# A minibinder for translation initiation factor 1A

The target was translation initiation factor 1A from Thermoprotei.

Target sequence: MGKKRKGEEEARELVLPTEEGQVICVVTEMIGANYVKVLCMDGRERKARIPGRMRRRVWINPKDVVLLGIWEFDNSKGDVLYKYSREERKKLIEMGYLDPSLLEFEGVT

Starting binder: SNAELNKPMTPDEFRAAFRELKALVERYGSERALRILDRMEREYNRGEPVTFRNFLIVYRQVRFILGLL

Modelled complex:
Amino acid sequence: MGKKRKGEEEARELVLPTEEGQVICVVTEMIGANYVKVLCMDGRERKARIPGRMRRRVWINPKDVVLLGIWEFDNSKGDVLYKYSREERKKLIEMGYLDPSLLEFEGVT
Amino acid sequence: SNAELNKPMTPDEFRAAFRELKALVERYGSERALRILDRMEREYNRGEPVTFRNFLIVYRQVRFILGLL
């Protein structure tokens, strides 16, 4: 009985880090007017810029999950490309793209 | 401690830990986990330091992919 009883399952477009130079991160703190500190799934902390276009349309806070575009010549920095919804975050966790323990990160020092 | 987690691993520490994790991934045969490790190794070989925190997060992700977490 391999039949899908859920033929009405939602068609969902989940943005994934399929391009080189993209990584999923959790916002750990706000720094400055347009910057956040993030902890990423490759284990690196980064300073990320919130582009003006995004800043005017979305609110980004600590504990939010974002897709980051890593700067080509500075692996310690990036741009916020996308903010995941609560439902999208659940899917990322289920698929192994997000370690939920990063959401409990208390910061260093 | 957080301060110790932010310290870079020495080459000996990284190579020993990485060798063990890669052997685990090869035993289970996950292409996705192998790509994650290959990226970490490439960055390390290019001179990017790997902190203990970096390694732990990748370690947890890999074990989750393998069904061990």

All structures and effects on binding were computed, and none was tested experimentally.

## Binder helices 3 and 4 around target Gly96

Trial 1 made the swaps Arg32Tyr + Val58Arg in the starting binder, the first parent. Arg32, on helix 3, hydrogen-bonded to the backbone of target Met95 and Gly96 and lay against Tyr97; Val58, on helix 4, touched target Asp42. The pair was predicted to destabilize the complex severely. No reliable pose emerged, so lost hydrogen bonds and crowding at position 58 both remained possible causes.

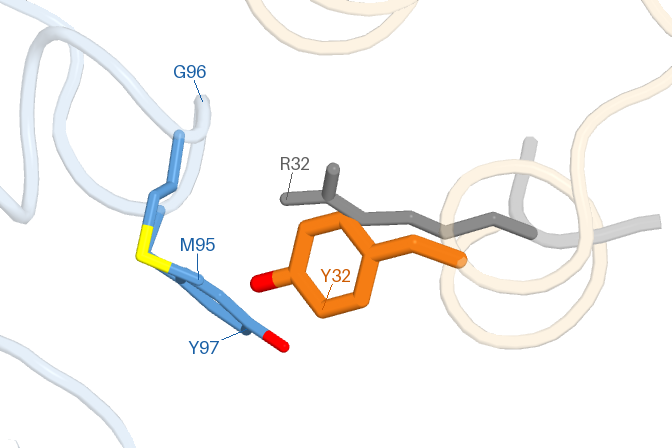
Arg32Tyr near target Met95, Gly96 and Tyr97, with the old side chain gray, the new one orange and target residues blue. Each close-up shows one of several predicted models, with close polar atoms joined by dashes; a bond that most other predictions lack is treated as absent in the text.

Trial 2, Gln61Ser, shortened a helix 4 residue that touched target Met41 and hydrogen-bonded to the backbone of Gly96. This was predicted to stabilize the complex greatly, and the variant became the parent. Ser61 still touched target Met41 and now bonded to its backbone. Binder Ile36 reached target Asp42, and binder Arg39 reached target Glu20 and Ile70, while binder Glu43 left both the like-charged target Asp42 and its salt bridge with Arg44. The smaller side chain probably let the helices settle more favorably.

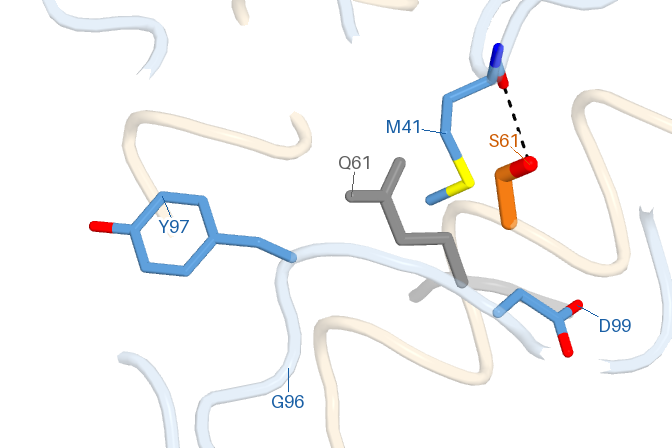
Gln61Ser with target Met41, Gly96, Tyr97 and Asp99.

In trial 3, Glu43Val + Phe64Ala, the glutamate had touched target Asn75, and the phenylalanine had covered target Ile93, Gly96, Leu98, Asp99 and Pro100. A large destabilization was predicted, with no dependable pose. Removing the ring was the likelier cause, though the swaps were not separated.

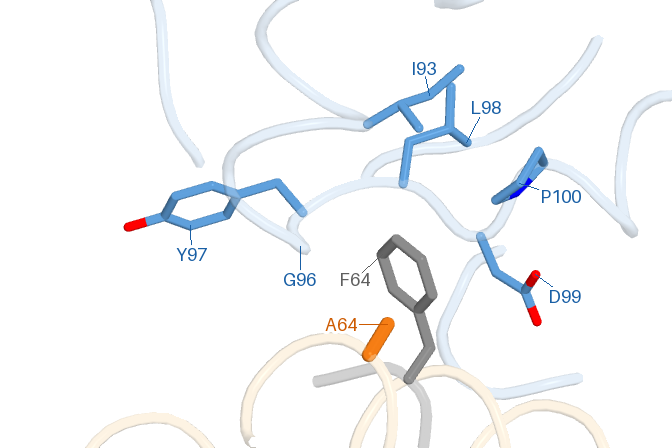
Phe64Ala beside target Ile93 and the stretch from Gly96 to Pro100.

## The flanks at target Asn75 and Phe105

Trial 4 combined Arg39Tyr + Arg60Gln. Binder Arg39 formed a salt bridge with target Glu20, bonded to Asn75, touched Ile70 and sat near the like-charged Arg46. Binder Arg60 bonded to target Ser101 and leaned on Phe105. The swaps were predicted to destabilize the complex sharply. The binder could not be placed with confidence, perhaps because neither replacement had arginine's charge or flexible reach.

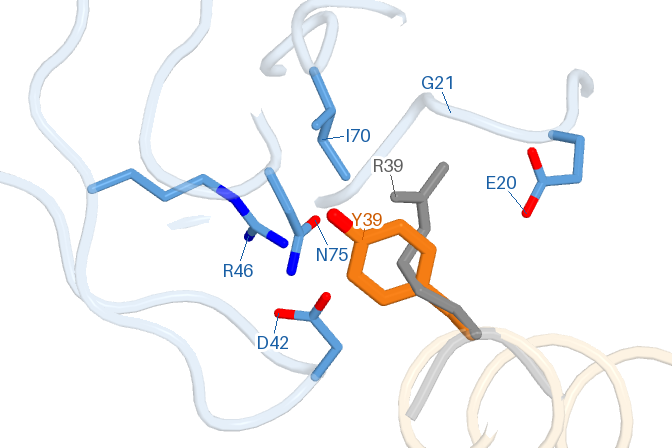
Arg39Tyr laid onto the parent's pose, near target Glu20, Arg46, Ile70 and Asn75.

Trial 5, Glu43Met + Leu56Tyr, changed residues touching target Asn75 and Phe105, respectively. The prediction was a more stable complex, and both swaps were carried forward. Met43 lay against target Arg44, Tyr56 stayed on Phe105, and binder Arg39 moved its salt bridge from target Glu20 to Asp42. Pairing aromatic rings may have helped, but neither swap was tested alone.

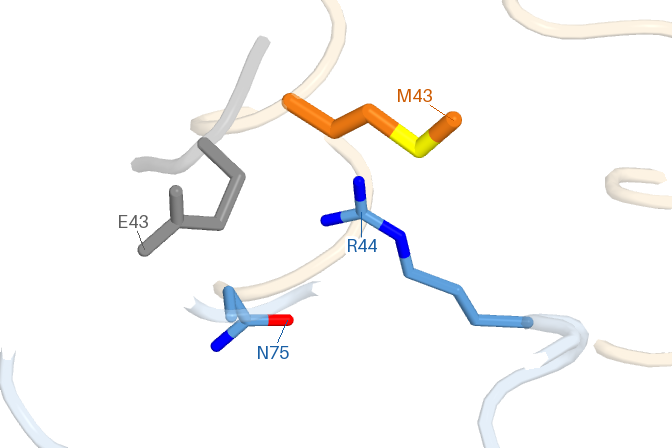
Glu43Met with target Arg44 and Asn75.

Trial 6 was Glu48Gln + Arg60Ala. Glu48, in the binder loop between helices 3 and 4, formed a salt bridge with target Arg44; binder Arg60 now formed one with target Asp99 and bonded to Ser101. These swaps were predicted to destabilize the complex heavily. The pose was uncertain, but neither new side chain could have kept its charge pairing.

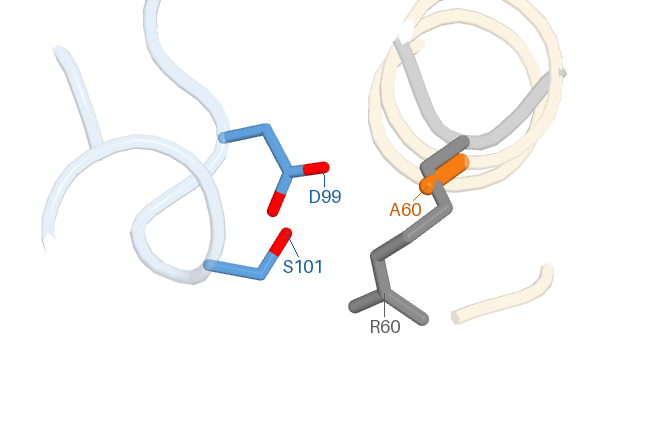
Arg60Ala with target Asp99 and Ser101.

## The target's Gly96 loop and Glu20 edge

Trial 7, Phe64Arg, replaced only the ring lying over target Ile93, Gly96, Leu98, Asp99 and Pro100. A large loss of complex stability was predicted. Arg64 gained a salt bridge with target Asp99 and still touched Gly96 and Pro100, but no longer Ile93 or Leu98. The charge pair apparently could not make up for that nonpolar packing.

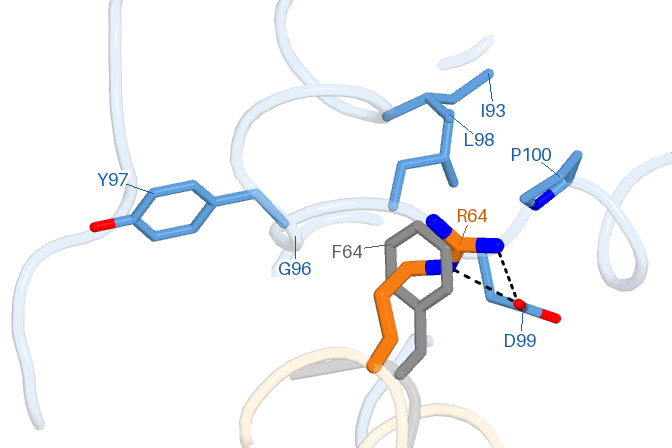
Phe64Arg among target Ile93, Gly96, Leu98, Asp99 and Pro100.

Trial 8 put a small amide on the same patch with Phe64Asn. It was predicted to destabilize the complex greatly and gave no trustworthy pose. Asparagine was presumably too short and polar to stand in for the ring.

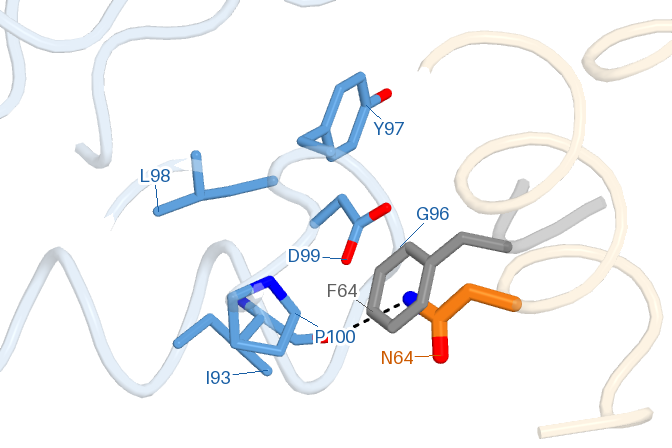
Phe64Asn beside target Ile93 and Gly96 through Pro100.

Trial 9, Arg32Gln + Phe64Arg, changed that ring together with binder Arg32, which bonded to the backbone of target Gly96 and touched Tyr97. The modeled complex was strongly destabilized. Gln32 kept target Tyr97 but lost the hydrogen bond, and Arg64 behaved as in trial 7. Since Phe64Arg alone had been very costly, the glutamine's share was unclear.

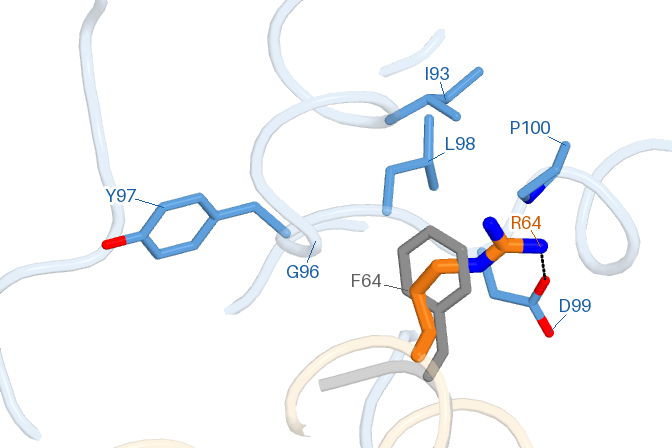
Phe64Arg in trial 9, with target Ile93 and Gly96 through Pro100.

Trial 10 made the single swap Arg32Met at that contact with target Gly96 and Tyr97. Predicted stability was essentially unchanged, and the parent was kept. Met32 lost the backbone bond but packed against target Pro17 and Tyr97, while binder Arg35 bonded to the backbone of target Pro17. These gains plausibly offset the loss.

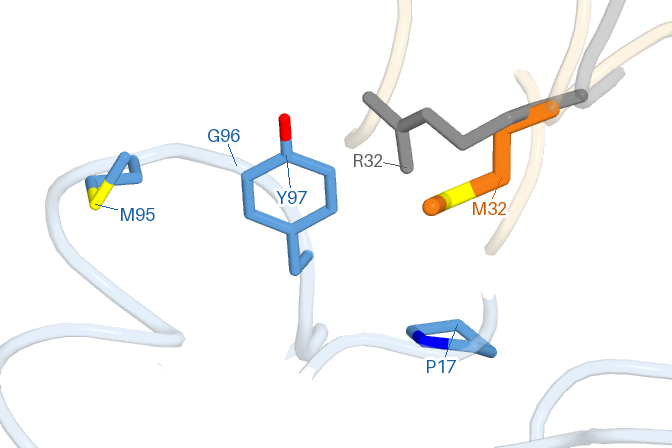
Arg32Met with target Pro17, Met95, Gly96 and Tyr97.

In trial 11, Arg35Tyr + Tyr56Met, the old residues had rested on target Glu20 and Phe105, respectively. Together the swaps were predicted to destabilize the complex severely. Losing the aromatic partner of target Phe105 may have contributed, but without a reliable pose the cause stayed open.

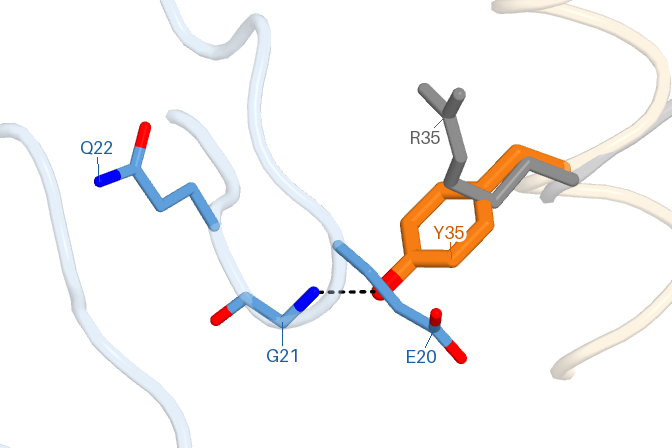
Arg35Tyr near target Glu20, Gly21 and Gln22.

Trial 12, Phe64Gln, returned to the ring covering target Ile93 and Leu98. The predicted destabilization was large, and the binder found no convincing placement. Although longer than asparagine, glutamine likewise lacked a broad nonpolar face, which probably explained the result.

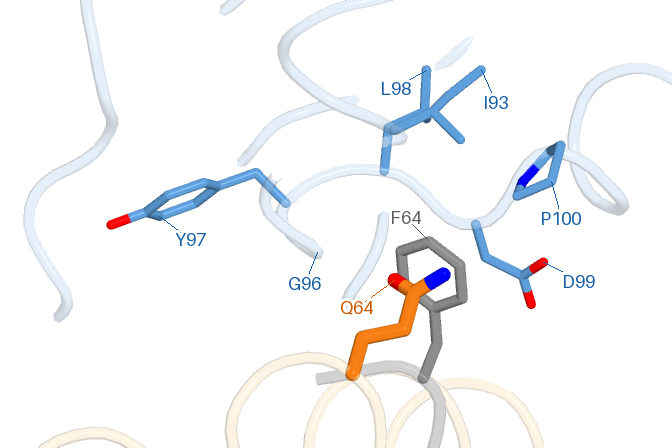
Phe64Gln with target Ile93, Gly96, Leu98, Asp99 and Pro100.

Trial 13 paired Arg32Glu + Glu48Thr, altering the binder's contact with target Gly96 and Tyr97 and its salt bridge with target Arg44. The complex was predicted to be far less stable. Glu32 kept only target Tyr97, Thr48 scarcely reached Arg44, and binder Arg60 lost its bridge to target Asp99. New contacts elsewhere, including a backbone bond from binder Pro49 to target Arg44, seemingly did not compensate.

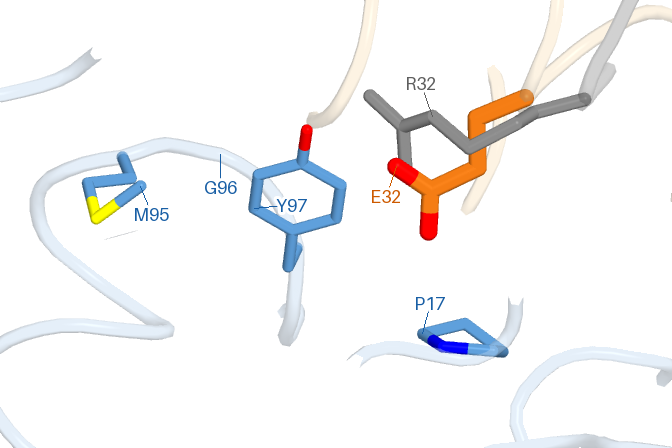
Arg32Glu near target Pro17, Met95, Gly96 and Tyr97.

Trial 14 was Arg32Trp + Arg39Lys. Binder Arg32 met target Gly96 and Tyr97; binder Arg39 bonded to the backbone of target Glu20, paired with Asp42 and touched Ile70. The swaps were predicted to destabilize the complex greatly. Trp32 packed against target Pro17, Ile24 and Tyr97, but Lys39 lost Ile70 and the salt bridge, and binder Phe64 lost target Gly96. Either tryptophan's bulk or the missing guanidinium at position 39 could have been responsible.

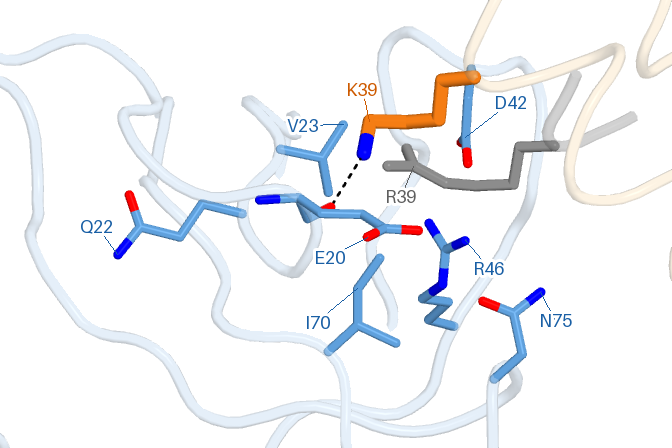
Arg39Lys with target Glu20, Val23, Asp42 and Ile70.

## The binder's helices and target Met41 to Arg44

Trial 15 introduced Phe18Ile + Met43Glu. Phe18, on binder helix 2, had no consistent target contact, and Met43 lay against target Arg44. The pair was predicted to stabilize the complex and became the parent. Ile18 also made no consistent contact, while the restored Glu43 touched target Asn75, to which binder Arg39 and Glu48 now hydrogen-bonded. This polar network may have helped, as might repacking within the binder around position 18.

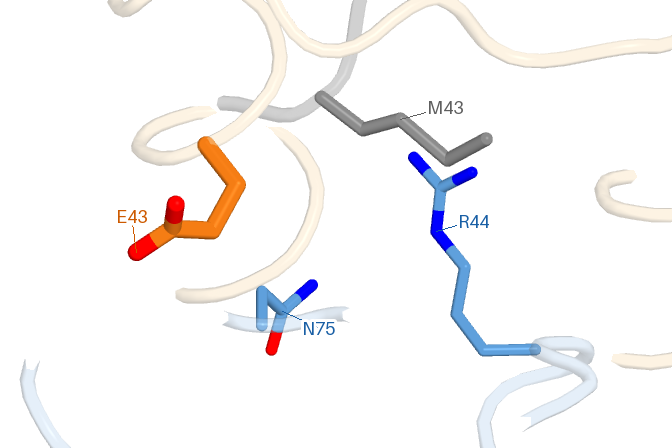
Met43Glu with target Arg44 and Asn75.

Trial 16, Ile18Phe + Ser61Gln, restored starting residues away from the interface and at the serine bonded to the backbone of target Met41. A large destabilization was predicted. Gln61 touched target Met41 without that bond, binder Ile36 lost target Asp42, and binder Glu43 moved back near that aspartate. This largely reversed the changes of trial 2, pointing to position 61, although position 18 may have contributed.

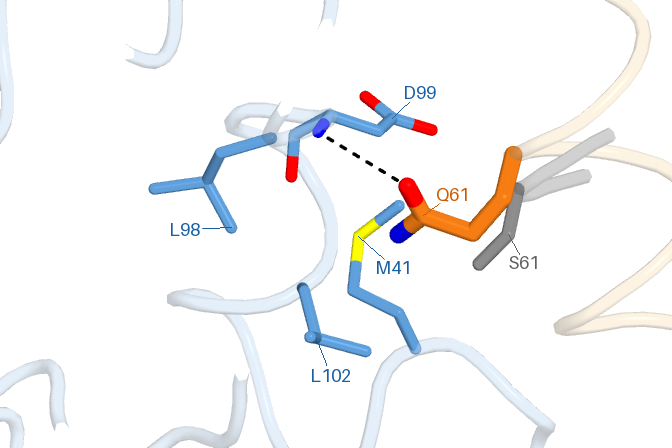
Ser61Gln among target Met41, Leu98, Asp99 and Leu102.

In trial 17, Arg42Tyr + Phe64Ile, the arginine had formed a salt bridge with target Glu20, and the ring had covered its usual patch around target Leu98. The swaps were predicted to destabilize the complex sharply. Tyr42 made no lasting contact, and Ile64 reached only target Gly96 and Asp99. Hydrophobicity alone seemed insufficient at position 64, though the lost salt bridge clouded that reading.

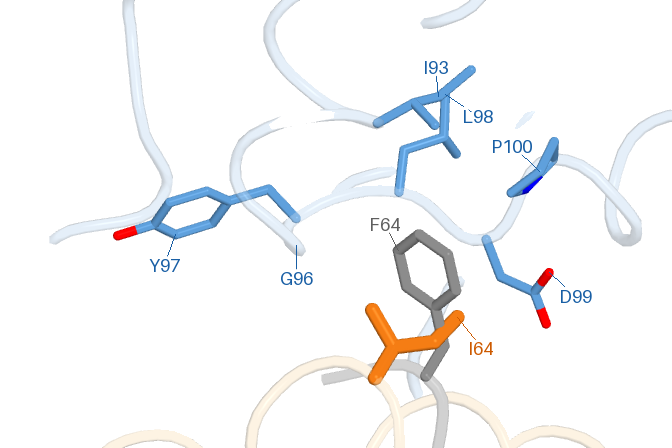
Phe64Ile beside target Ile93 and Gly96 through Pro100.

Trial 18, Tyr56Leu + Ser61Phe, changed the binder's partners for target Phe105 and Met41. Predicted stability fell. Leu56 still touched target Phe105, and Phe61 packed against Met41 and Tyr97 without the backbone bond. As with glutamine at 61, binder Ile36 lost target Asp42 and binder Glu43 approached it, suggesting that a larger residue shifted the helices.

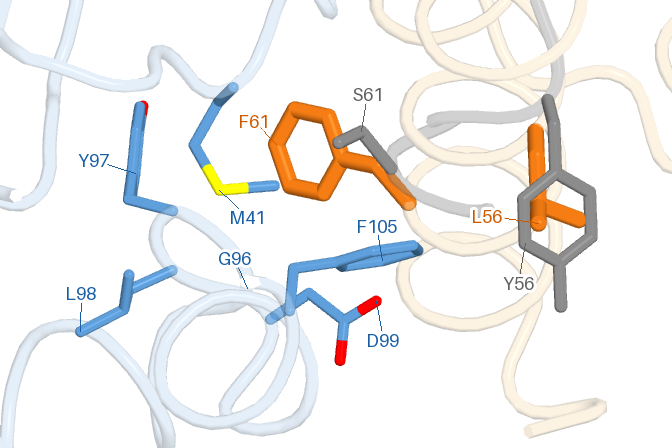
Tyr56Leu + Ser61Phe with target Met41, Tyr97 and Phe105.

Trial 19 was Asn54Met + Ile65Ser. Binder Asn54 hydrogen-bonded to target Arg44 and the backbone of Gly43, and binder Ile65 touched target Met41. The pair was predicted to destabilize the complex. Met54 lay against the same target residues without hydrogen bonds, while Ser65 left Met41 and only grazed Gly96. Either loss could have accounted for the decline.

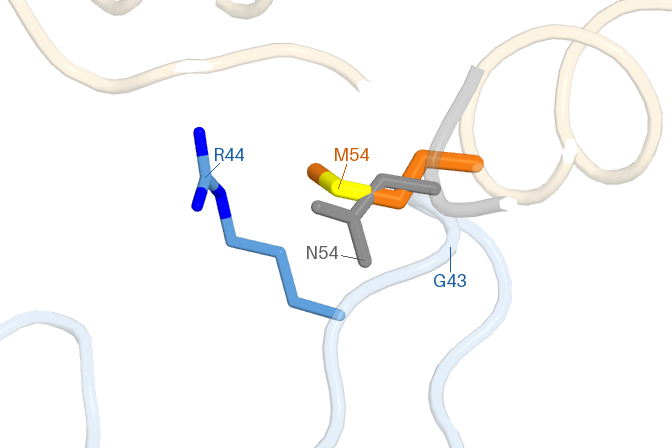
Asn54Met with target Gly43 and Arg44.

## The whole interface

The best design came from trial 15. It differed from the start by Phe18Ile + Leu56Tyr + Gln61Ser, which together were predicted to stabilize the complex greatly.

Final binder: SNAELNKPMTPDEFRAAIRELKALVERYGSERALRILDRMEREYNRGEPVTFRNFYIVYRSVRFILGLL

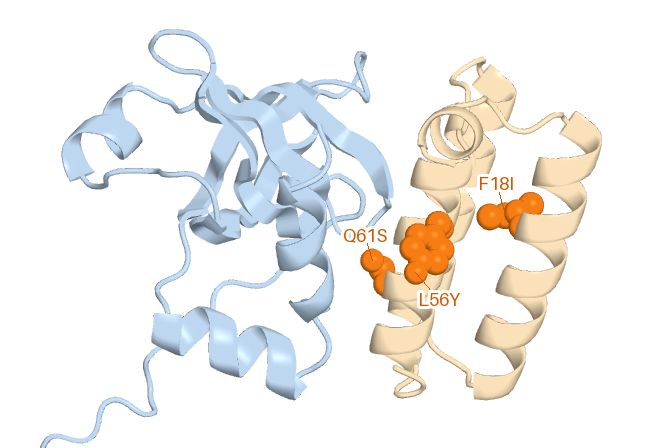
The final complex, with the target pale blue, the binder pale orange and side chains that differ from the start as orange spheres.

The predictions favored a binder anchored by helix 4, and single swaps gave the clearest evidence at two positions. Position 64 wanted phenylalanine spread over target Ile93, Leu98 and Pro100; every variant lacking it fared far worse. Position 61 favored a small serine bonded to the backbone of target Met41. Paired swaps gave more tentative support to Tyr56 against target Phe105, a hydrogen-bonding Asn54 at target Gly43 and a nonpolar Ile65 on target Met41.

Around that center, the predictions favored keeping binder Arg39, Arg42, Glu48 and Arg60 for polar contacts with target Asn75, Glu20, Arg44 and Ser101, respectively, although none was changed alone. Binder position 32 accepted arginine or methionine against target Tyr97. The models argued against adding bulk at 61, stripping the surrounding charges, or trading the ring at 64 for a small, polar or charged side chain, even one that gained a salt bridge.